The target was a bacterial protein containing a pyruvate/ketoisovalerate oxidoreductase catalytic domain: MILKILLSGDGGQGIQLIADMICRVSFEAGWHVTSIPNYGLEQRGGVSLNFIQISDKKIVYPKFSKPDVLLIMSSQARERTEEYQKDSKDIKILDIKEIEDNLKKNNVSMQSYNVFCLGMITKILEEKNICKKEDVFTLIEKKLSTKLGWEENKRVWGFSILN

The starting design was a 90-residue minibinder: GFEEFLNQIGMMLFRFYKMLEKTPTYSLEKALLIDKIYRNFENYKESGNPEHLERIIKLAREAAKDSEKLKRYVKAFTKFVRRDLKKLQQ

Structure prediction before any mutation:
Amino acid sequence: MILKILLSGDGGQGIQLIADMICRVSFEAGWHVTSIPNYGLEQRGGVSLNFIQISDKKIVYPKFSKPDVLLIMSSQARERTEEYQKDSKDIKILDIKEIEDNLKKNNVSMQSYNVFCLGMITKILEEKNICKKEDVFTLIEKKLSTKLGWEENKRVWGFSILN
Amino acid sequence: GFEEFLNQIGMMLFRFYKMLEKTPTYSLEKALLIDKIYRNFENYKESGNPEHLERIIKLAREAAKDSEKLKRYVKAFTKFVRRDLKKLQQ
């Protein structure tokens, strides 16, 4: 089994936090994991990308062109990832544009959008028997519980898992 | 066999990508060429159509055009692909 996740957004939207949590929980659950960020273009105000593979076999090459899950957190990211959206019949596309109204209705701060998106991806990981949502929360708590905004992030996590 | 051929191509393309990313001239244009290269690799894996490998070679040459080191790498890649593709077709 192999799962290919492409994360995309603007710099500062917390793409790296999402990648770190997904990769840590999957590695701790016994999977082979790779994560390939794009640093050079992001530093010039471009799109932040992270290519993640999770597998029961050793990963021979960590980059891909056909994700199983594509997260899009900005309009710039949507344009940048057009090539990865082709043949979208089998791709789960998680576009912030499609859920933003619901996030606003439920008073989710833009600073916590990454935690909501992590929750959406966590449900996919759990459905595929990669990890349990409780293990992801344990990592989020370790990383964020002493930081400003924790109560909001904790609430948003709970909201993301239920929906 | 075919799977071994694919694995070797995948490893060589990843090394090419990392070499390209580290050049001082790395740009959005080159990143988009890499996207197209990997798209053609997936299409080759799905169809077995060697035209996708020829498209990869063309795209890699374009991406490598301002680096002698990368040009030499693409020549080696091209030689590997064409020679070993012939063996698979026999």
């Amino acid at each position: 089994m192999i799962l290919k996740i492409l994360l995309s957004g603007d710099g500062g939207q917390g793409i790296q936090l999402i990648a770190d949590m997904i990769c840590r929980v999957s590695f701790e659950a016994g999977w082979h994991v790779t994560s390939i960020p794009n640093y050079g273009l992001e530093q010039r105000g471009g799109v932040s990308l992270n290519f993640i593979q999770i597998s029961d076999k050793k990963i021979v090459y960590p980059k891909f062109s056909k994700p199983d899950v594509l997260l899009i957190m900005s309009s710039q990211a949507r344009e940048r990832t057009e090539e990865y959206q082709k043949d979208s019949k089998d791709i789960k596309i998680l576009d912030i544009k499609e859920i933003e109204d619901n996030l606003k209705k439920n008073n989710v701060s833009m600073q916590s959008y990454n935690v909501f998106c992590l929750g959406m991806i966590t449900k996919i990981l759990e459905e595929k028997n990669i990890c349990k949502k409780e293990d992801v929360f344990t990592l989020i708590e370790k990383k964020l519980s002493t930081k400003l905004g924790w109560e909001e992030n904790k609430r948003v996590w709970g909201f993301s898992i239920l929906n | 066999g075919f799977e071994e051929f694919l694995n070797q191509i995948g490893m060589m393309l990843f090394r090419f990508y990392k070499m390209l990313e580290k050049t001082p001239t790395y740009s959005l244009e080159k990143a988009l060429l890499i996207d197209k290269i990997y798209r053609n690799f997936e299409n080759y894996k799905e169809s077995g159509n060697p035209e996708h490998l020829e498209r990869i070679i063309k795209l890699a040459r374009e991406a490598a055009k301002d680096s002698e080191k990368l040009k030499r790498y693409v020549k080696a890649f091209t030689k590997f692909v064409r020679r070993d593709l012939k063996k698979l077709q026999q």

The site on the target was built largely from loops. One carried Val60, Tyr61, Pro62, Lys63, Ser65 and Lys66, offering both nonpolar surface and positive charge. The stretch from Ile36 to Arg44 and a helix bearing Arg80, Glu83 and Tyr84 completed the surface, which the binder met with its first two helices and the loop between them.

Every structure here was modelled, and every effect came from comparing computed interfaces, not from measurement. Each mutant was ranked against the parent, meaning the best design up to that point.

The first mutant, p.Asp35Leu in helix 2, was predicted to destabilize the complex severely. In the parent, Asp35 formed a salt bridge with target Arg80, hydrogen-bonded to Tyr84 and lay against Glu83. Leucine is similar in shape but can make neither polar bond, which probably explains why the mutant had no reliable binding pose.

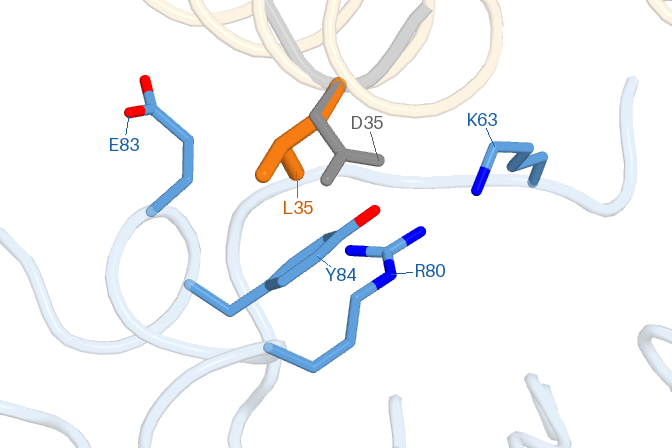
The p.Asp35Leu swap laid onto the parent's pose, with the old side chain in gray, the new one in orange, and target Lys63, Arg80, Glu83 and Tyr84 in blue. Throughout, dashed lines are the polar contacts of just the one model drawn; the description keeps to bonds found in a majority of the models.

At the same position, p.Asp35Tyr also brought a large predicted destabilization. Tyrosine can still hydrogen-bond, but it is much bulkier and offers target Arg80 no negative charge. The binder could not be placed with confidence, suggesting that a polar tip was no substitute for a compact carboxylate.

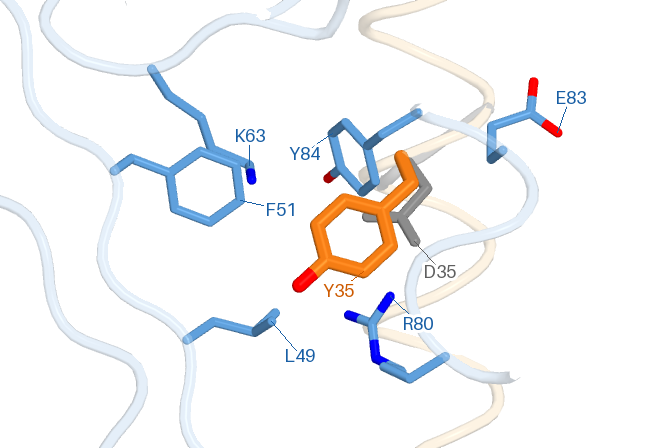
The p.Asp35Tyr swap overlaid on the parent's pose, among target Leu49, Phe51, Lys63, Arg80, Glu83 and Tyr84.

In helix 1, p.Gly10Tyr was predicted to destabilize the complex greatly. Gly10 had only grazed target Tyr61, and the mutant gave no trustworthy arrangement. A large ring here may have had too little room, pushing the helix off the target loop where binder Asn7 and Met11 rested on Val60.

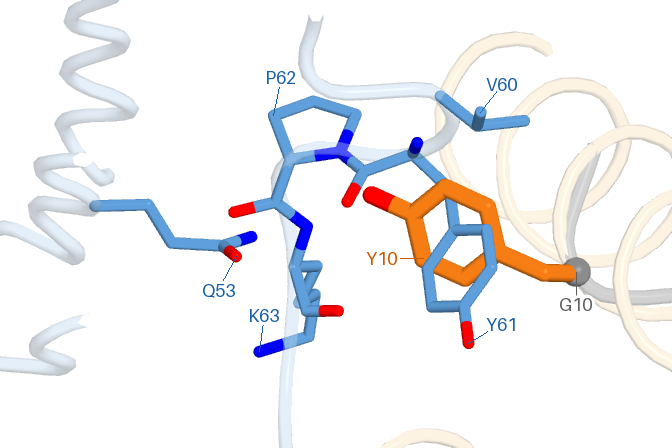
The p.Gly10Tyr swap set on the parent's pose, beside target Gln53 and Val60 through Lys63.

A steep loss of predicted stability followed p.Phe41Met in helix 2. Phe41 had rested against target Tyr61, and with methionine the binding mode became uncertain. Both side chains are hydrophobic, so what mattered was probably the flat, rigid face that phenylalanine presents to another ring.

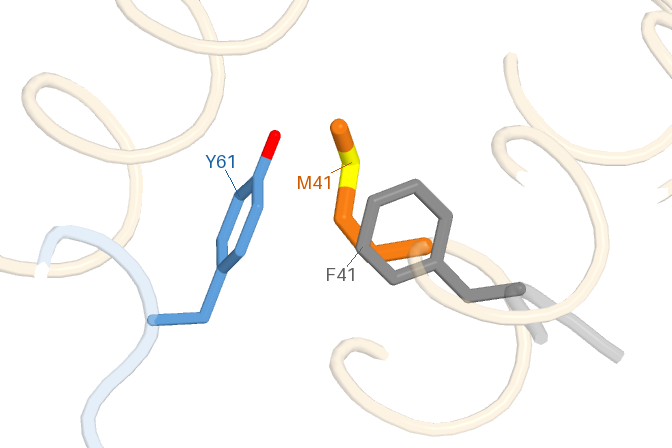
The p.Phe41Met swap next to target Tyr61.

One residue along, p.Glu42Phe strongly destabilized the modelled complex. Glu42 had lain against target Lys66, and although they formed no salt bridge, an acid is a natural neighbour for lysine. Phenylalanine removed that charge and added bulk, and either change could account for the lack of a dependable pose.

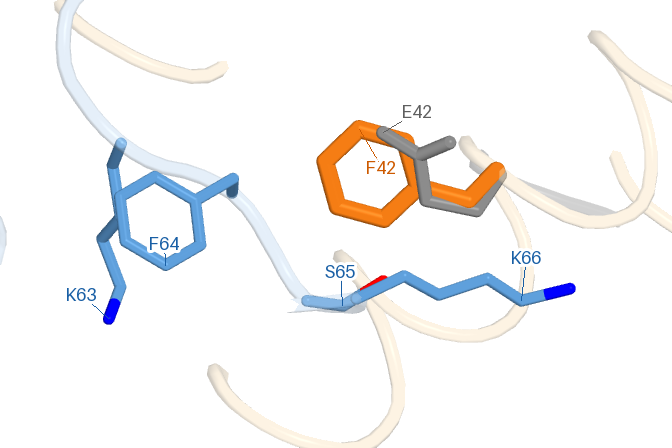
The p.Glu42Phe swap superimposed on the parent's pose, with target Lys63, Phe64, Ser65 and Lys66.

With p.Glu46Leu, a turn farther along helix 2, the complex was predicted to be far less stable. The parent's glutamate both touched target Lys66 and formed a salt bridge with it. The mutant had no convincing placement, which suggested that nonpolar contact with the lysine could not replace the charge pair.

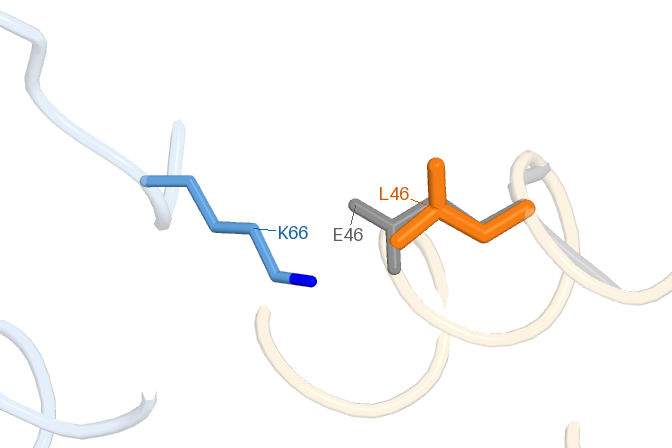
The p.Glu46Leu swap placed on the parent's pose, near target Lys66.

The helix 1 swap p.Glu21Ile was predicted to destabilize the complex, though less drastically. Glu21 had only brushed target Asn38 and Tyr39, yet the isoleucine mutant could not be positioned reliably. Such slight contacts did not explain the loss, although this edge of the site may prefer a polar side chain.

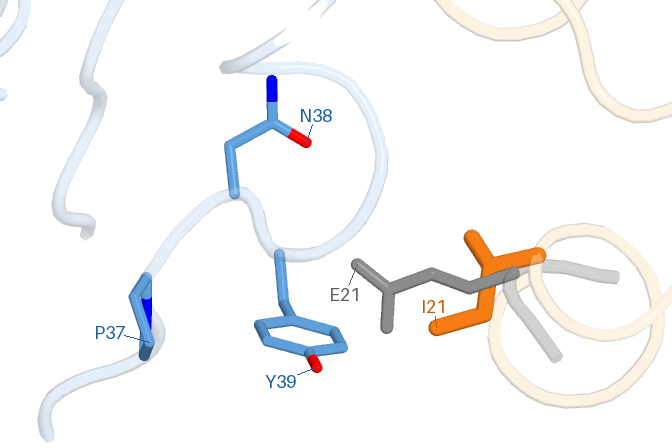
The p.Glu21Ile swap alongside target Pro37, Asn38 and Tyr39.

Near the start of helix 1, p.Leu6Glu was predicted to stabilize the complex greatly, and this mutant became the parent. Leucine and glutamate alike made only glancing contact with target Tyr61, so local contacts did not account for the gain. Elsewhere, binder Glu21 now leaned on target Tyr39 and hydrogen-bonded to its backbone, while binder Glu46 lost its packing against target Lys66 but kept the salt bridge. Glutamate may simply have suited an exposed position near the helix's amino terminus, where negative charge is generally favorable.

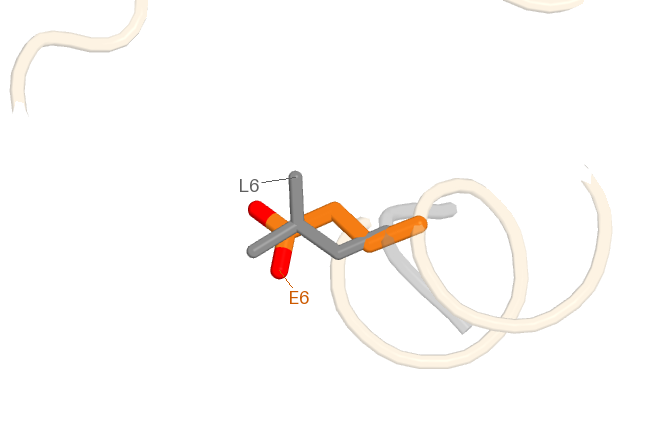
The p.Leu6Glu swap, with no target residue close enough to be drawn.

Made on the parent now carrying Glu6, p.Glu42Trp caused a large predicted destabilization. It removed the acid lying against target Lys66 and left the pose in doubt. As with phenylalanine, a big neutral ring seemed a poor match for this lysine-bearing loop.

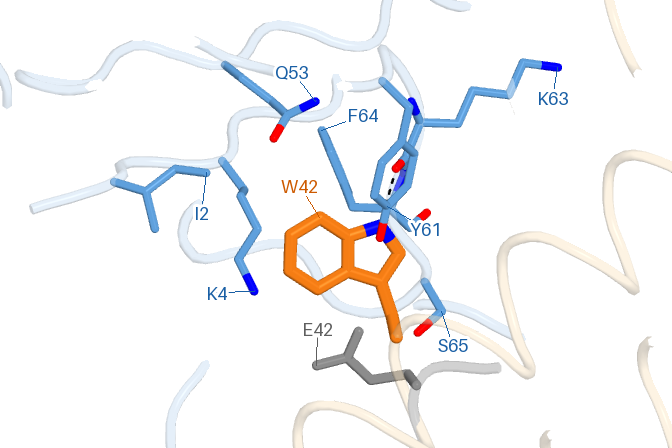
The p.Glu42Trp swap with target residues including Tyr61, Lys63, Phe64 and Ser65.

The complex was also predicted to be much less stable with p.Arg39Asn in helix 2. In this parent, Arg39 lay along target Glu83, formed a salt bridge with it and hydrogen-bonded to its backbone, but also sat near the like charge of target Lys66. Asparagine merely skimmed target Ser65, Lys66 and Asp87. It removed the repulsion but was apparently too short to keep hold of Glu83.

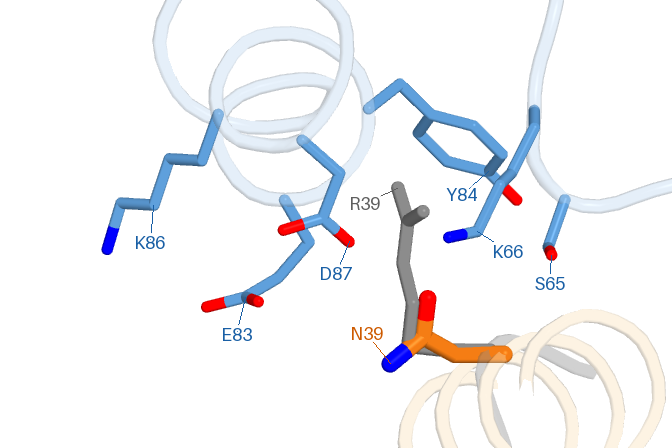
The p.Arg39Asn swap amid target Ser65, Lys66, Glu83, Tyr84, Lys86 and Asp87.

Adding a hydroxyl through p.Phe41Tyr sharply destabilized the predicted complex. The ring that had met target Tyr61 was still available, but no credible pose emerged. The hydroxyl may have been crowded or buried without a partner, and together with the methionine result this pointed to a need for a wholly nonpolar ring.

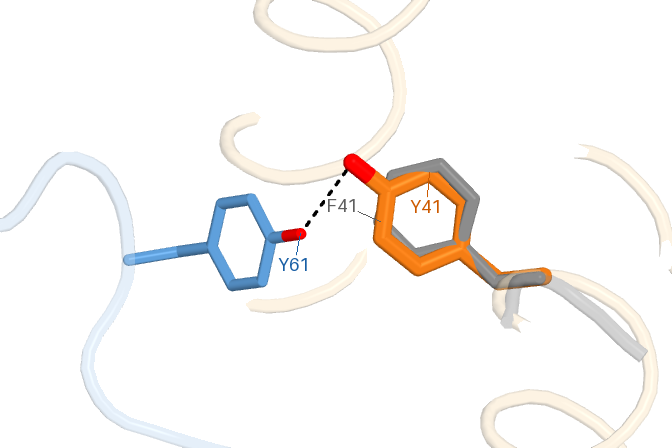
The p.Phe41Tyr swap beside target Tyr61.

Repeated in the Glu6 background, p.Asp35Leu was again predicted to destabilize the complex severely. Without the carboxylate that bound target Arg80 and Tyr84, the binder's placement was once more uncertain. The gain at position 6 evidently had not made those bonds dispensable.

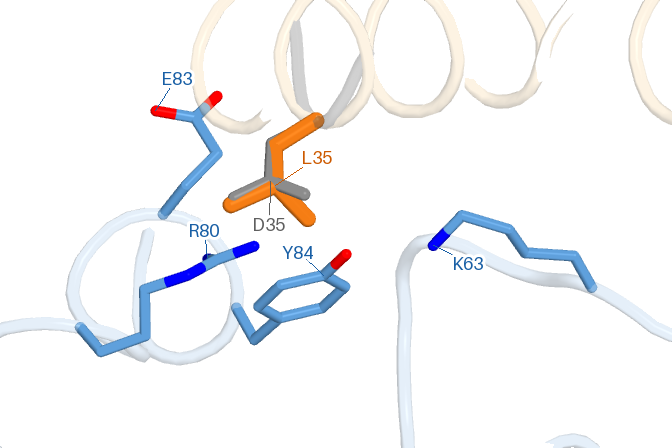
The p.Asp35Leu swap laid onto the Glu6 parent's pose, with target Lys63, Arg80, Glu83 and Tyr84.

Back at position 39, p.Arg39Met was predicted to stabilize the complex, and it was carried forward with Glu6 in the new parent. Methionine gave up arginine's salt bridge and hydrogen bond to target Glu83 but stayed packed against that residue, and it put no positive charge near target Lys66. Since asparagine had also removed the charge, the likely advantage was relief of repulsion by a side chain long enough to preserve the packing.

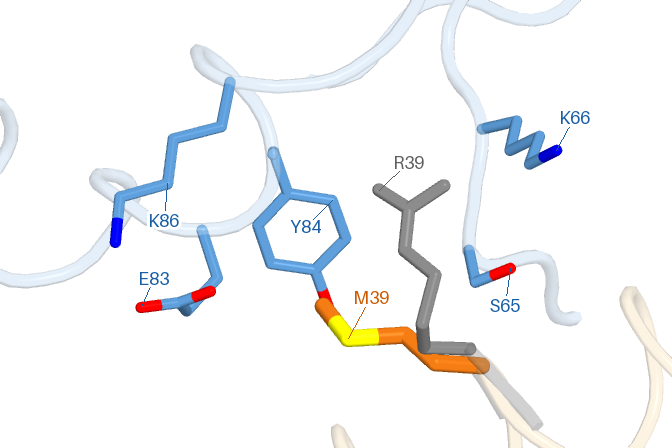
The p.Arg39Met swap among target Ser65, Lys66, Glu83, Tyr84 and Lys86.

In helix 1, p.Tyr17Trp left predicted stability essentially unchanged, and the parent was retained. Tyr17 had rested on target Lys63, and the larger tryptophan reached Ile36 and Phe51 as well. Binder Lys18 gained a hydrogen bond to the backbone of target Pro37, and binder Asp35 a salt bridge to target Lys63, but the backbone hydrogen bond between binder Tyr38 and target Ser65 disappeared. The gains and the loss may have cancelled.

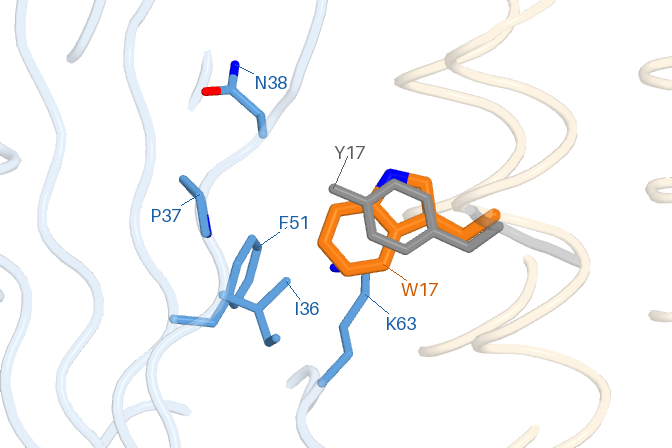
The p.Tyr17Trp swap with target Ile36, Pro37, Asn38, Phe51 and Lys63.

The swap p.Ser27Asp, in the loop between the helices, was predicted neither to stabilize nor to destabilize the complex appreciably, and it was not kept. Serine had made marginal contact with target Leu41 and Arg44, and aspartate only grazed Leu41. The new charge formed no salt bridge with Arg44, consistent with a peripheral position.

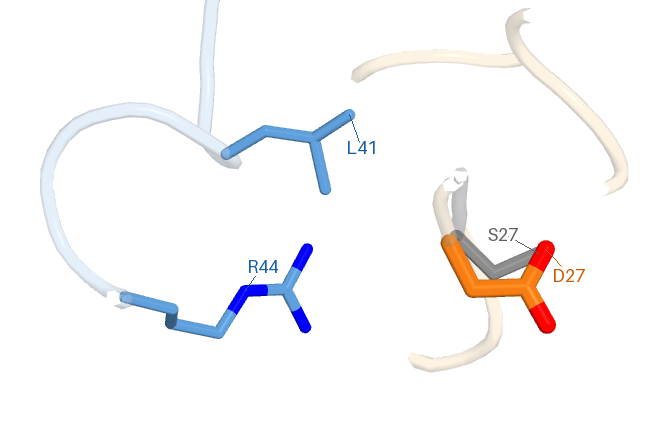
The p.Ser27Asp swap near target Leu41 and Arg44.

The best design of the series was p.Leu6Glu/p.Arg39Met, which had a confidently modelled interface and was predicted to form a far more stable complex than the start: GFEEFENQIGMMLFRFYKMLEKTPTYSLEKALLIDKIYMNFENYKESGNPEHLERIIKLAREAAKDSEKLKRYVKAFTKFVRRDLKKLQQ

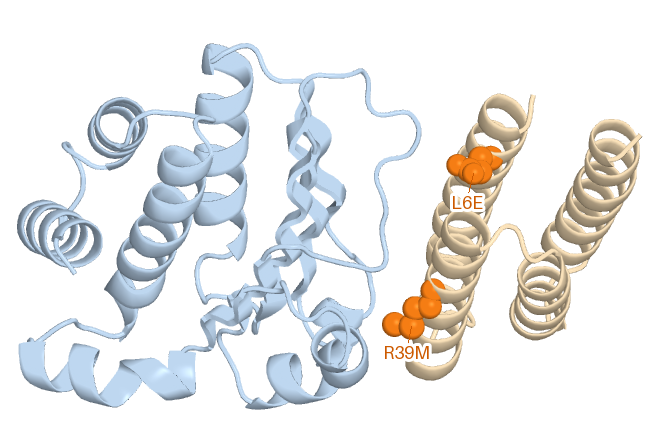
The whole final complex, with the target in pale blue, the binder in pale orange, and binder Glu6 and Met39 as orange spheres.

Taken together, the predictions favored a binder that met this target's basic residues with acids from helix 2: a compact Asp35 for target Arg80 and Tyr84, and Glu42 and Glu46 for target Lys66. They also favored an unmodified phenyl ring at 41 against target Tyr61, and a long, neutral side chain at 39 against target Glu83. On helix 1, glutamate was preferred to a branched hydrophobic residue at both 6 and 21, and glycine to tyrosine at 10, while 17 accepted either tyrosine or tryptophan. Binder Asn7, Met11, Phe14, Tyr26, Tyr38 and Lys45 supplied the remaining contacts, but were never varied, so their preferences stayed unknown. The changes to avoid, by these predictions, were replacing the interface acids with hydrophobic or aromatic residues, putting a large ring at 10, shortening 39 to asparagine, and making even conservative swaps of Phe41.